Side chain swaps in an antibody against a Yersinia lysozyme inhibitor

A tryptophan on a beta strand is the most distinctive residue of this site on the membrane-bound lysozyme inhibitor of C-type lysozyme from Yersinia enterocolitica serotype O:8 / biotype 1B. It shares the surface with a phenylalanine, several charged side chains and a loop running arginine, alanine, alanine, serine.

The target sequence is: CSLVQPKNETLHYQCGGTKLTVMQDNKQDKVSLVLDGKQLTLPQVRAASGAKYSDNHYTFWSKGNTAFVERDEKVIINDCRLLTTPNDSILQGEDR

The starting binder is an antibody Fv: VH: EVTLKESGPALVKPTQTLTLTCTFSGFSLYSGFDDIGWIRQPPGKALEWLANIDVDDEKNYNPSLKNRLTISKDTSKNQVVLTMTNMDPVDTATYYCARGLMDTAKVWGQGTMVTVSS VL: DIQMTQSPSSLSASVGDRVTITCLASEDLYNEVAWYQQKPGKAPKLLIYAASRLRSGVPSRFSGSGSGTDYTLTISSLQPEDFATYYCQQTGYEPLTFGGGTKVEIK

The two are predicted to dock like this:
């Protein structure tokens, strides 16, 4: 059996002094991330704006290049900004 | 201090186009969850959401009014403009602009009364 | 469009009374609910967001609760300055929609 990997987009965020890596599965409308040493998989749920992914305890909510994480209705990671691709940061250009 | 102020004509005749400008200060549209929105309130009646525009110039309109509304922004002037065509007396209302965060209206302008009559 | 049915449309209460205002939504909102206070001649003010989260600076006598389609604003001990009209708003679906309002009159 070959290793069949569904297309996932790996998203890298800078959240103040913390980095957050989010694996986005657009075919199943889910995201995966590691928080508190746990692998989490959060299904998409309804919100008027952005893309909200939540289970009974954690929420990852993104809109545009920004995001935040909640645990039990408290924001635990805030002010997340999607990091530019390596091309933008390595090749300088417009990163001022 | 965060402020927003609406300006535009107080009296508009039926069929004319209303143009309202919201001038804001004390904040920037920073996160994707920040927006500037317009809400109106006919005298003695409930609030009605009209439109918003976010930091990335994404625009959302109340679908019952979508063909009559246009929203735009000029961040260099800290202004958001709402245009509403084909005004009718039922559109008489106080029009508010507001700073939105996660689709709630966190800070409101004082509102401007627009009367539509012959 | 999501219909927000707010009740009662008006009420009268005495200072010190516990007041409850309800909103029923036509669809599950997943706690995407805000509550606003509007005094005569003034713009509304945000009191509560995400169903139960009190905005900074809002007195603790205000609280929000509910889940699914049923949401409630409670004022635990009504004060004279709480005379106002209160609106719920859903933020789970576009277009954003408000309830019809509840006018609270102090006896």
């Amino acid at each position: 059996c070959s290793l069949v990997q569904p297309k996932n987009e790996t998203l890298h965020y800078q959240c103040g002094g913390t980095k957050l890596t989010v694996m986005q599965d657009n075919k199943q409308d889910k995201v995966s991330l590691v928080l508190d040493g746990k692998q989490l998989t959060l299904p998409q749920v309804r919100a008027a704006s952005g893309a909200k992914y939540s289970d009974n305890h954690y929420t990852f909510w993104s809109k545009g290049n920004t995001a935040f994480v909640e645990r039990d209705e408290k924001v635990i990671i805030n002010d997340c900004r999607l990091l530019t691709t390596p091309n933008d940061s390595i090749l300088q250009g417009e990163d001022r | 201090e965060v402020t927003l102020k609406e300006s535009g004509p107080a009296l508009v005749k039926p069929t004319q186009t209303l143009t309202l400008t919201c001038t804001f200060s004390g904040f920037s549209l920073y996160s994707g969850f920040d927006d500037i929105g317009w809400i109106r309130q006919p005298p003695g009646k409930a609030l009605e959401w009209l439109a918003n525009i976010d930091v990335d110039d994404e625009k959302n309109y109340n679908p019952s009014l979508k063909n009559r509304l246009t929203i735009s922004k000029d961040t260099s002037k800290n202004q958001v403009v709402l245009t509403m065509t084909n005004m009718d007396p039922v559109d008489t209302a106080t029009y508010y602009c507001a700073r939105g965060l996660m689709d709630t209206a966190k800070v409101w302008g004082q509102g401007t009364m627009v009367t539509v009559s012959s | 469009d999501i219909q927000m049915t707010q009740s009662p449309s008006s009420l009268s209460a005495s200072v010190g009374d516990r007041v409850t205002i309800t909103c029923l939504a036509s669809e599950d909102l997943y706690n995407e609910v805000a509550w606003y206070q509007q005094k005569p001649g003034k713009a509304p003010k945000l009191l509560i967001y995400a169903a139960s989260r009190l905005r900074s600076g809002v007195p603790s006598r205000f609280s929000g609760s509910g889940s699914g389609t049923d949401y409630t604003l409670t004022i635990s001990s009504l004060q004279p300055e709480d005379f106002a009209t209160y609106y719920c708003q859903q933020t789970g679906y576009e277009p954003l929609t408000f309830g019809g309002g509840t006018k609270v009159e102090i006896k």

Numbering runs sequentially along each chain. Binder residues are called heavy or light, and the CDRs are the binder's recognition loops. Every structure and binding effect here is a computational prediction, with no experiment behind it. Each mutant is made from the best design so far, the incumbent, and compared with it.

Problem. What does light Glu94Tyr, in CDR-L3, do to the starting design?

Solution. The mutant ranks higher and becomes the incumbent. The glutamate only grazes target Ala48 and Ser49, whereas tyrosine packs against both. These small, uncharged residues probably suit a flat ring better than a carboxylate.

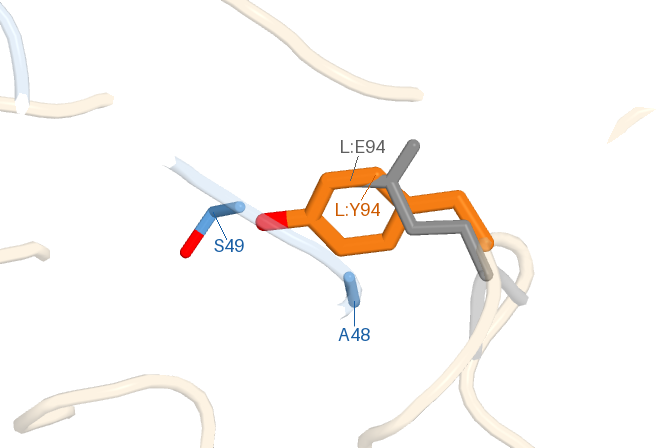
Light Glu94Tyr is shown with the old side chain in gray, the new one in orange and target Ala48 and Ser49 in blue. The close-ups each come from a single predicted structure, whose polar contacts are dashed; the text counts only contacts that most of the models share.

Problem. Next door in CDR-L3, how does light Tyr93Asp fare?

Solution. The modelled interface improves, and the swap is kept. The tyrosine rests against target Arg46, while the aspartate merely brushes target Ala48. Arg46 also loses its packing with light Tyr30, but gains a salt bridge to light Glu27 and a hydrogen bond to the backbone of light Asp28. The benefit seems indirect: removing the ring may let the arginine reach polar partners in CDR-L1.

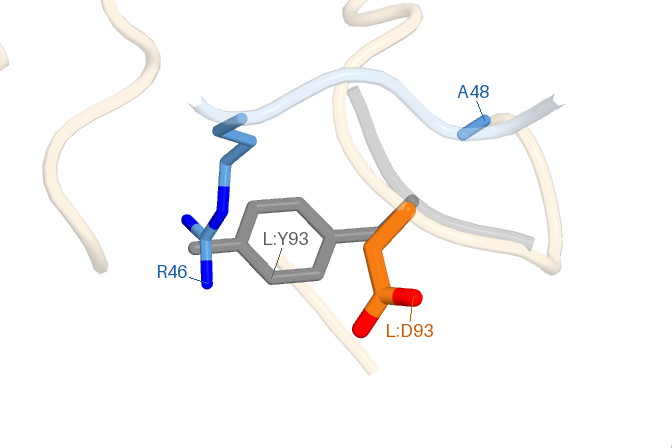
Light Tyr93Asp appears with target Arg46 and Ala48.

Problem. What happens when heavy Met102Gly removes a side chain from CDR-H3?

Solution. It ranks lower and is dropped. Methionine lies against target Trp61 and Phe68, but glycine makes no lasting contact. Nearby, target Ser49 loses a hydrogen bond to heavy Asp103 and its packing with light Tyr94. New packing elsewhere apparently cannot make up for uncovering the aromatic patch.

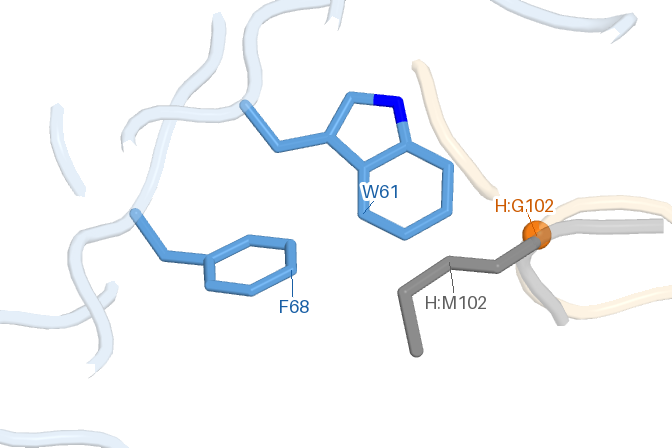
Heavy Met102Gly is drawn beside target Trp61 and Phe68.

Problem. How does heavy Asp103Gln, also in CDR-H3, compare with the incumbent?

Solution. It ranks far worse, so aspartate stays. Aspartate hydrogen bonds to both the backbone and the side chain of target Ser49, whereas glutamine only leans on that serine and target Ala48. Heavy Tyr30 also parts from target Arg81. The short carboxylate likely has a reach and geometry that the longer, neutral amide cannot reproduce.

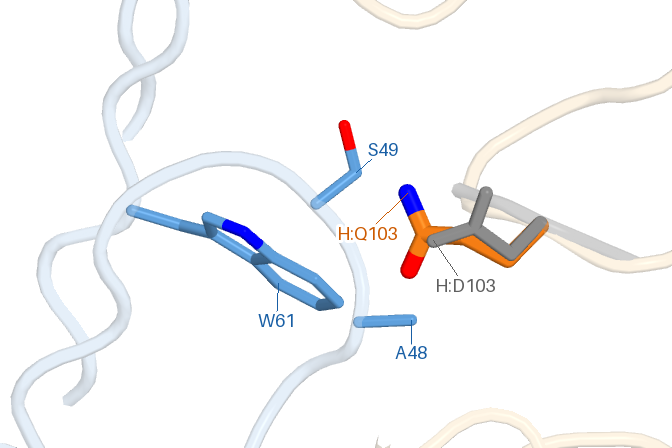
Heavy Asp103Gln is shown with target Ala48, Ser49 and Trp61.

Problem. Light Arg53Lys exchanges one positive residue for another in CDR-L2. What follows?

Solution. The swap is predicted to be tolerated, with no gain to carry forward. Both residues form a salt bridge with target Glu70 and pack against target Glu73, and lysine adds a hydrogen bond to the Glu73 backbone. The charge may matter more than the group that carries it.

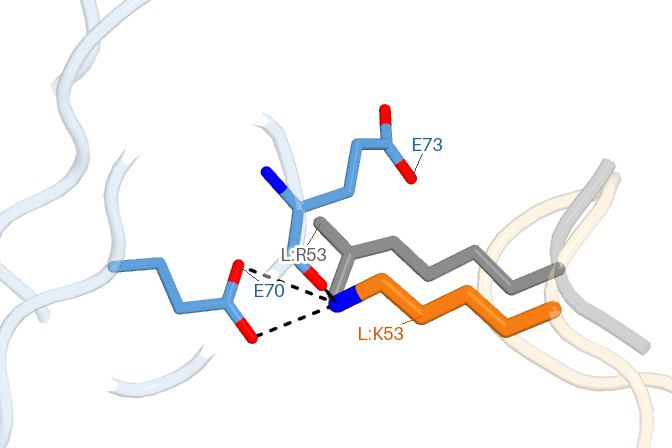
Light Arg53Lys appears beside target Glu70 and Glu73.

Problem. Where does light Leu29Trp, in CDR-L1, rank?

Solution. It ranks about level with the incumbent, which remains. Tryptophan packs against target Arg46, which leucine scarcely reaches, and the pose shifts. CDR-H1 picks up contacts with target Ser89 and Gln92 but gives up hydrogen bonds to target Thr66 and Arg81, so gains and losses may cancel.

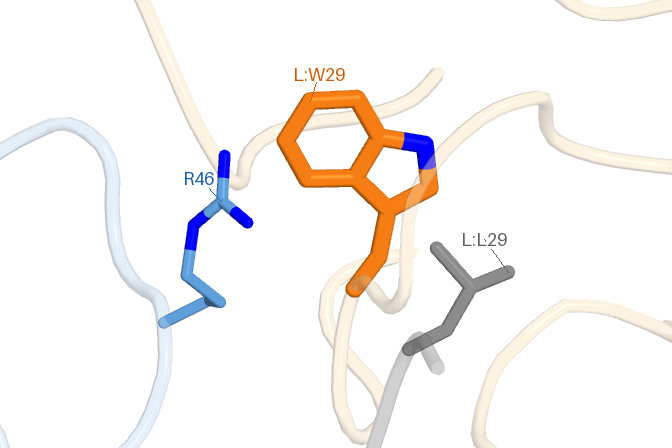
Light Leu29Trp is drawn with target Arg46.

Problem. What about a polar residue at that position, light Leu29Gln?

Solution. The ranking hardly moves, and leucine stays. Glutamine likewise only skims target Arg46, although that arginine gains packing with light Tyr30 and a salt bridge to light Asp93. With such different side chains faring alike, light position 29 appears permissive.

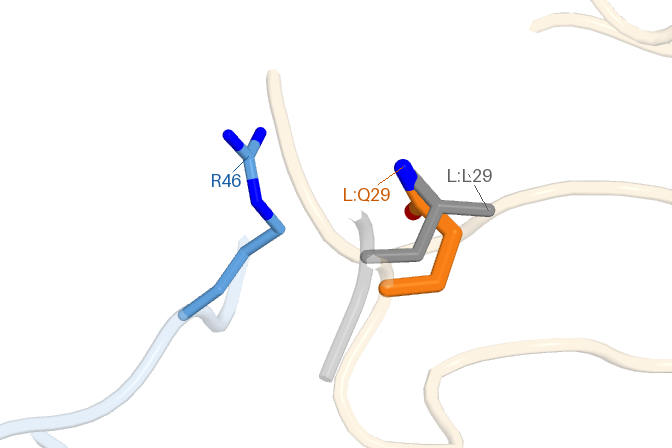
Light Leu29Gln is shown near target Arg46.

Problem. What is the effect of heavy Ser31Tyr in CDR-H1?

Solution. It is predicted to be neutral and is not adopted. Serine sits against target Thr66, while tyrosine makes only glancing contact with target Phe68 and Asn78. The neighbouring binder backbone loses hydrogen bonds to target Thr66 and Arg81, perhaps offset by new packing elsewhere, such as heavy Asp54 against target Lys63.

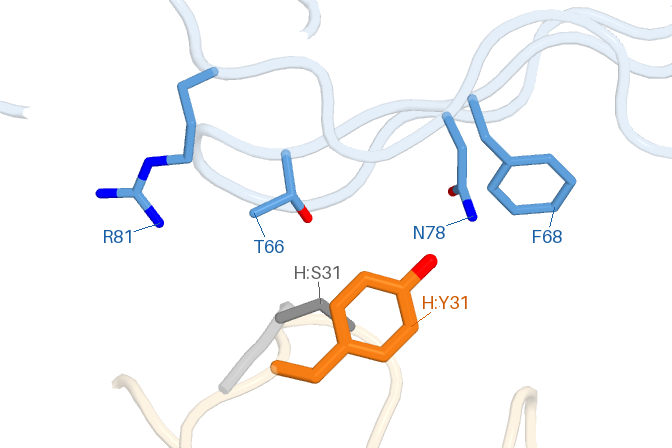
Heavy Ser31Tyr appears with target Thr66, Phe68, Asn78 and Arg81.

Problem. Heavy Asp56Asn removes a charge from CDR-H2. How does the design respond?

Solution. It ranks much the same, leaving the incumbent in place. Either side chain just brushes target Gly64, which suggests that this charge does little at the edge of the interface.

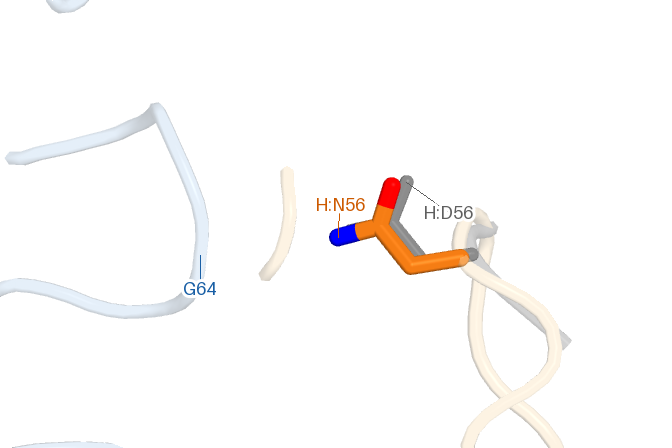
Heavy Asp56Asn is drawn near target Gly64.

Problem. How does heavy Phe33Gln, in CDR-H1, perform?

Solution. It underperforms in silico by a wide margin and is discarded. Phenylalanine nestles among target Trp61, Ser62, Lys63 and Phe68. Glutamine keeps only Phe68 of these and turns to target Thr66, forming a hydrogen bond there. The CDR-H1 backbone also loses its bonds to target Lys63 and Arg81. The ring probably both fills a largely nonpolar hollow and steadies its own loop.

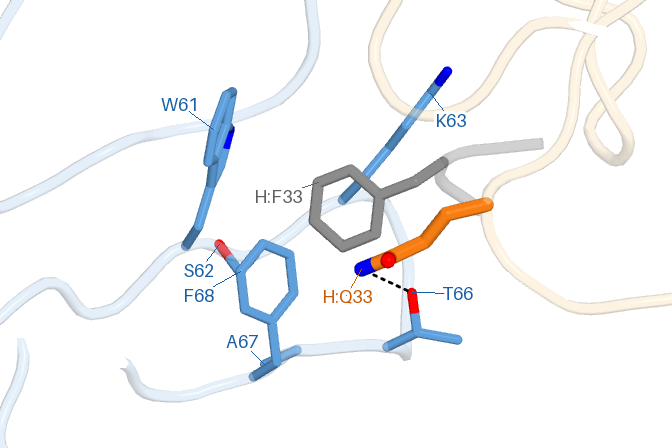
Heavy Phe33Gln is shown among target Trp61, Ser62, Lys63, Thr66 and Phe68.

Problem. Back in CDR-H3, what comes of heavy Met102Tyr?

Solution. The modelled interface holds about steady, and methionine is retained. Tyrosine covers target Trp61 and Phe68 as methionine does. Taken with the glycine mutant, this suggests that the position needs a sizeable nonpolar surface, which either a flexible chain or a ring can supply.

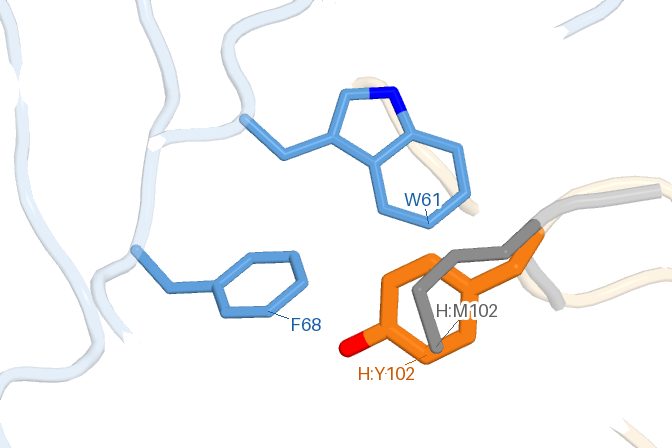
Heavy Met102Tyr appears beside target Trp61 and Phe68.

Problem. What does light Gly92Trp do in CDR-L3?

Solution. The swap is predicted to be severely damaging and is rejected. Glycine makes a backbone-to-backbone hydrogen bond with target Ala48. With tryptophan the binder cannot be placed reliably, so its new contacts are unknown. A plausible reading is that the backbones approach too closely to admit a large ring.

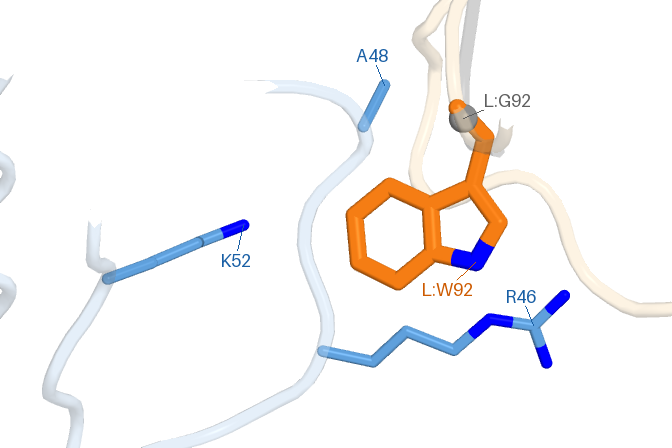
Light Gly92Trp is shown with target Arg46, Ala48 and Lys52, with the old binder laid onto the new pose.

Problem. How does heavy Phe33Arg, in CDR-H1, rank against the incumbent?

Solution. It ranks worse, and phenylalanine stays. Arginine keeps the packing with target Phe68 but not with Trp61, Ser62 or Lys63, and heavy Gly32 loses its backbone bonds to target Lys63 and Thr66. As with glutamine, a flexible polar chain seems a poor substitute for the ring.

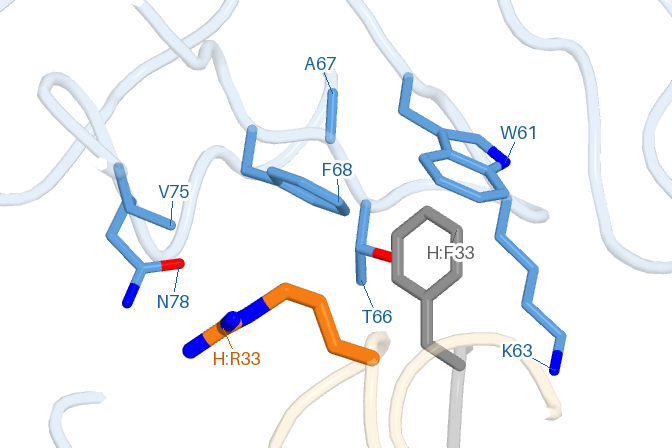
Heavy Phe33Arg is drawn among target Trp61, Lys63, Thr66 and Phe68.

Problem. What is the outcome of light Gly92Val in CDR-L3?

Solution. The modelled interface deteriorates, so glycine remains. Valine preserves the backbone bond to target Ala48 and packs against target Arg46. That arginine gains other partners but loses its bond to light Asp28, and light Tyr94 comes away from target Ser49. Even a modest side chain appears to disturb the fit, though less than tryptophan does.

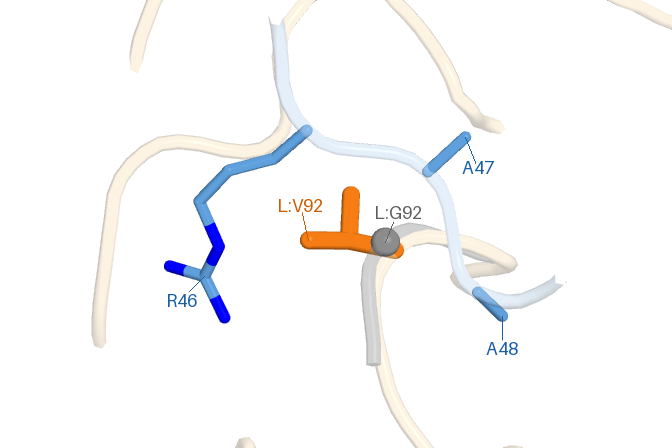
Light Gly92Val appears with target Arg46, Ala47 and Ala48.

Problem. Further along CDR-L3, how does light Leu96Met fare?

Solution. This mutant ranks lower and is set aside. Methionine packs against target Ala48, which leucine only grazes. Meanwhile heavy Tyr30 trades its backbone bond to target Arg81 for contacts with target Leu91, Gly93 and Glu94. These changes do not clearly explain the decline.

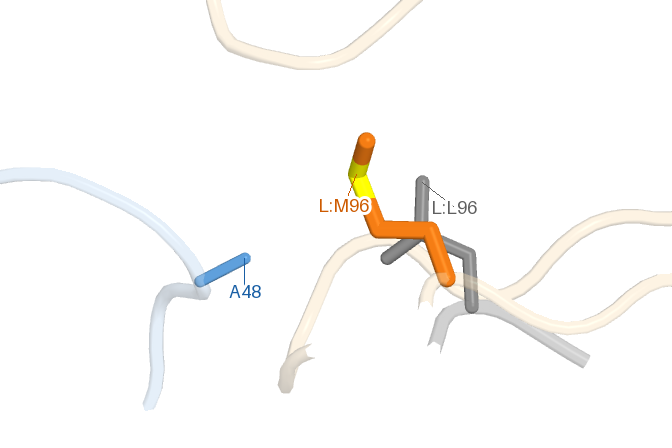
Light Leu96Met is shown beside target Ala48.

Problem. What results from heavy Gly32Pro in CDR-H1?

Solution. It slightly outperforms the incumbent in silico and takes its place. The glycine backbone hydrogen bonds to target Lys63 and Thr66. Proline keeps only the bond to Lys63 but packs against both residues, while heavy Tyr30 loses its packing with target Arg81. The added surface, and perhaps a stiffer loop, may narrowly outweigh the losses.

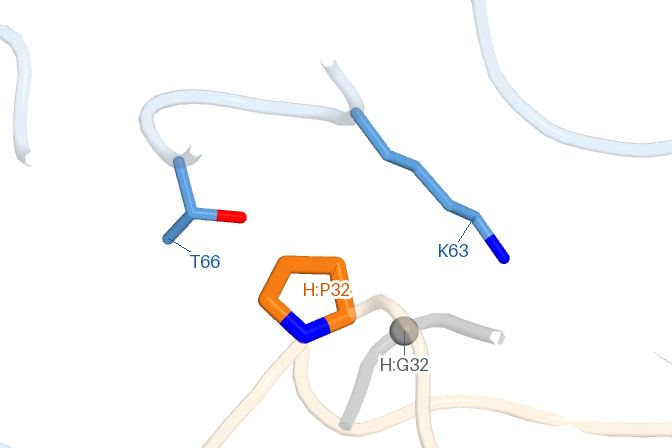
Heavy Gly32Pro is drawn with target Lys63 and Thr66.

Problem. Where does light Thr91Asn, in CDR-L3, leave the design?

Solution. The swap is predicted to be damaging and is not kept. Both residues make the same backbone-to-backbone hydrogen bond with target Ala48, and heavy Tyr30 gains contacts with target Asp88 and Ser89, so the contacts offer no explanation. Threonine's branched side chain might help shape the loop.

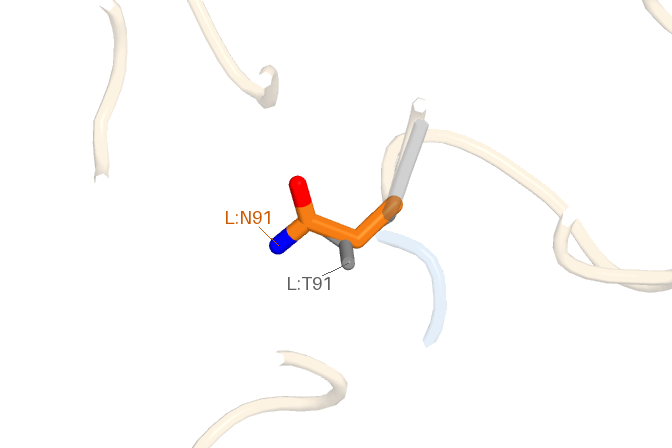
Light Thr91Asn is shown with no target residue near enough to draw.

Problem. What does heavy Ser31Asn do in CDR-H1?

Solution. The ranking is essentially unchanged, and serine stays. In this incumbent the serine barely reaches target Thr66. Asparagine packs against target Ser89 and Ile90 and hydrogen bonds to their backbones, while light Tyr94 loses its packing with target Ser49. The new contacts lie near the target's C terminus, which may be too mobile to reward them.

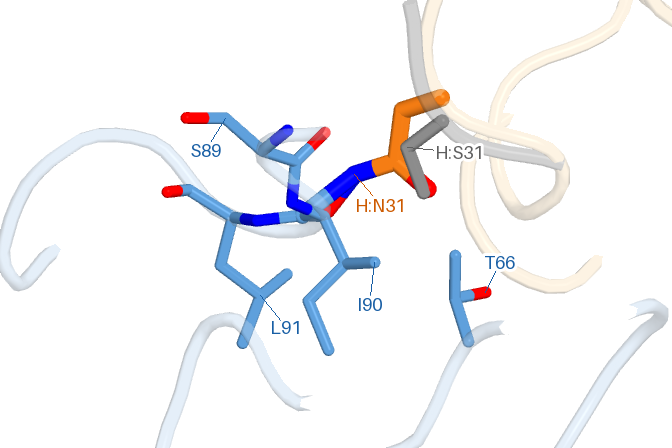
Heavy Ser31Asn appears with target Thr66, Ser89, Ile90 and Leu91.

Problem. How does light Ala50Leu, in CDR-L2, compare?

Solution. It ranks on a par with the incumbent and is not taken up. Alanine has no consistent target contact, whereas leucine reaches target Trp61, and CDR-H1 gains hydrogen bonds to target Arg81 and Asp95. Heavy Phe33 and Met102 already lie against Trp61, so further cover may add little.

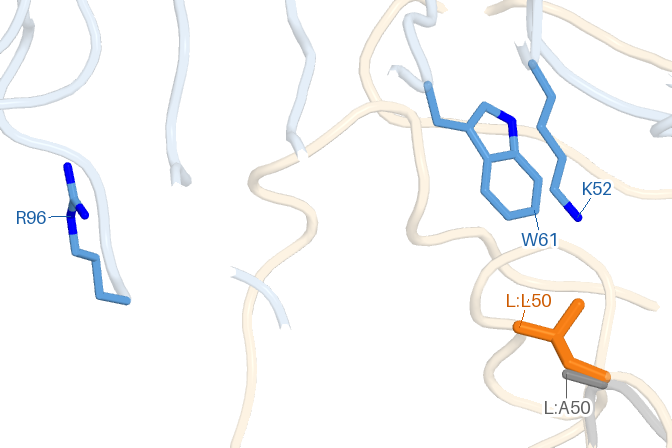
Light Ala50Leu is drawn with target Lys52, Trp61 and Arg96.

The best design overall is light Glu94Tyr + light Tyr93Asp + heavy Gly32Pro. It ranks far higher than the start, and its interface is predicted with confidence.

Its sequence is: VH: EVTLKESGPALVKPTQTLTLTCTFSGFSLYSPFDDIGWIRQPPGKALEWLANIDVDDEKNYNPSLKNRLTISKDTSKNQVVLTMTNMDPVDTATYYCARGLMDTAKVWGQGTMVTVSS VL: DIQMTQSPSSLSASVGDRVTITCLASEDLYNEVAWYQQKPGKAPKLLIYAASRLRSGVPSRFSGSGSGTDYTLTISSLQPEDFATYYCQQTGDYPLTFGGGTKVEIK

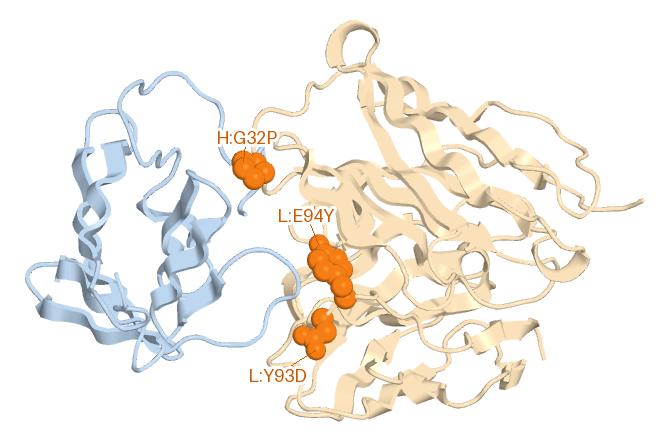
The whole final complex is shown with the target in pale blue, the binder in pale orange and the side chains that differ from the start as orange spheres.

Against this target, the predictions favor nonpolar cover for its Trp61 and Phe68: phenylalanine at heavy 33, and a substantial side chain such as methionine or tyrosine at heavy 102. Proline at heavy 32 adds a slight predicted advantage beside target Lys63 and Thr66.

At the target loop from Arg46 to Ser49, they favor aspartate at heavy 103 for hydrogen bonds to Ser49, tyrosine at light 94 for packing, and threonine and glycine at light 91 and 92, whose backbones bond to target Ala48. Aspartate is preferred to tyrosine at light 93. Complementary charges complete the modelled interface, with light Glu27, light Glu32 and heavy Asp54 meeting target Arg46, Lys52 and Lys63 respectively, and arginine or lysine at light 53 meeting target Glu70.

The predictions argue against flexible polar residues at heavy 33, glycine at heavy 102, glutamine at heavy 103, added bulk at light 92, asparagine at light 91 and methionine at light 96. The swaps tried at light 29 and 50 and heavy 31 and 56 make little difference, even where they add contacts.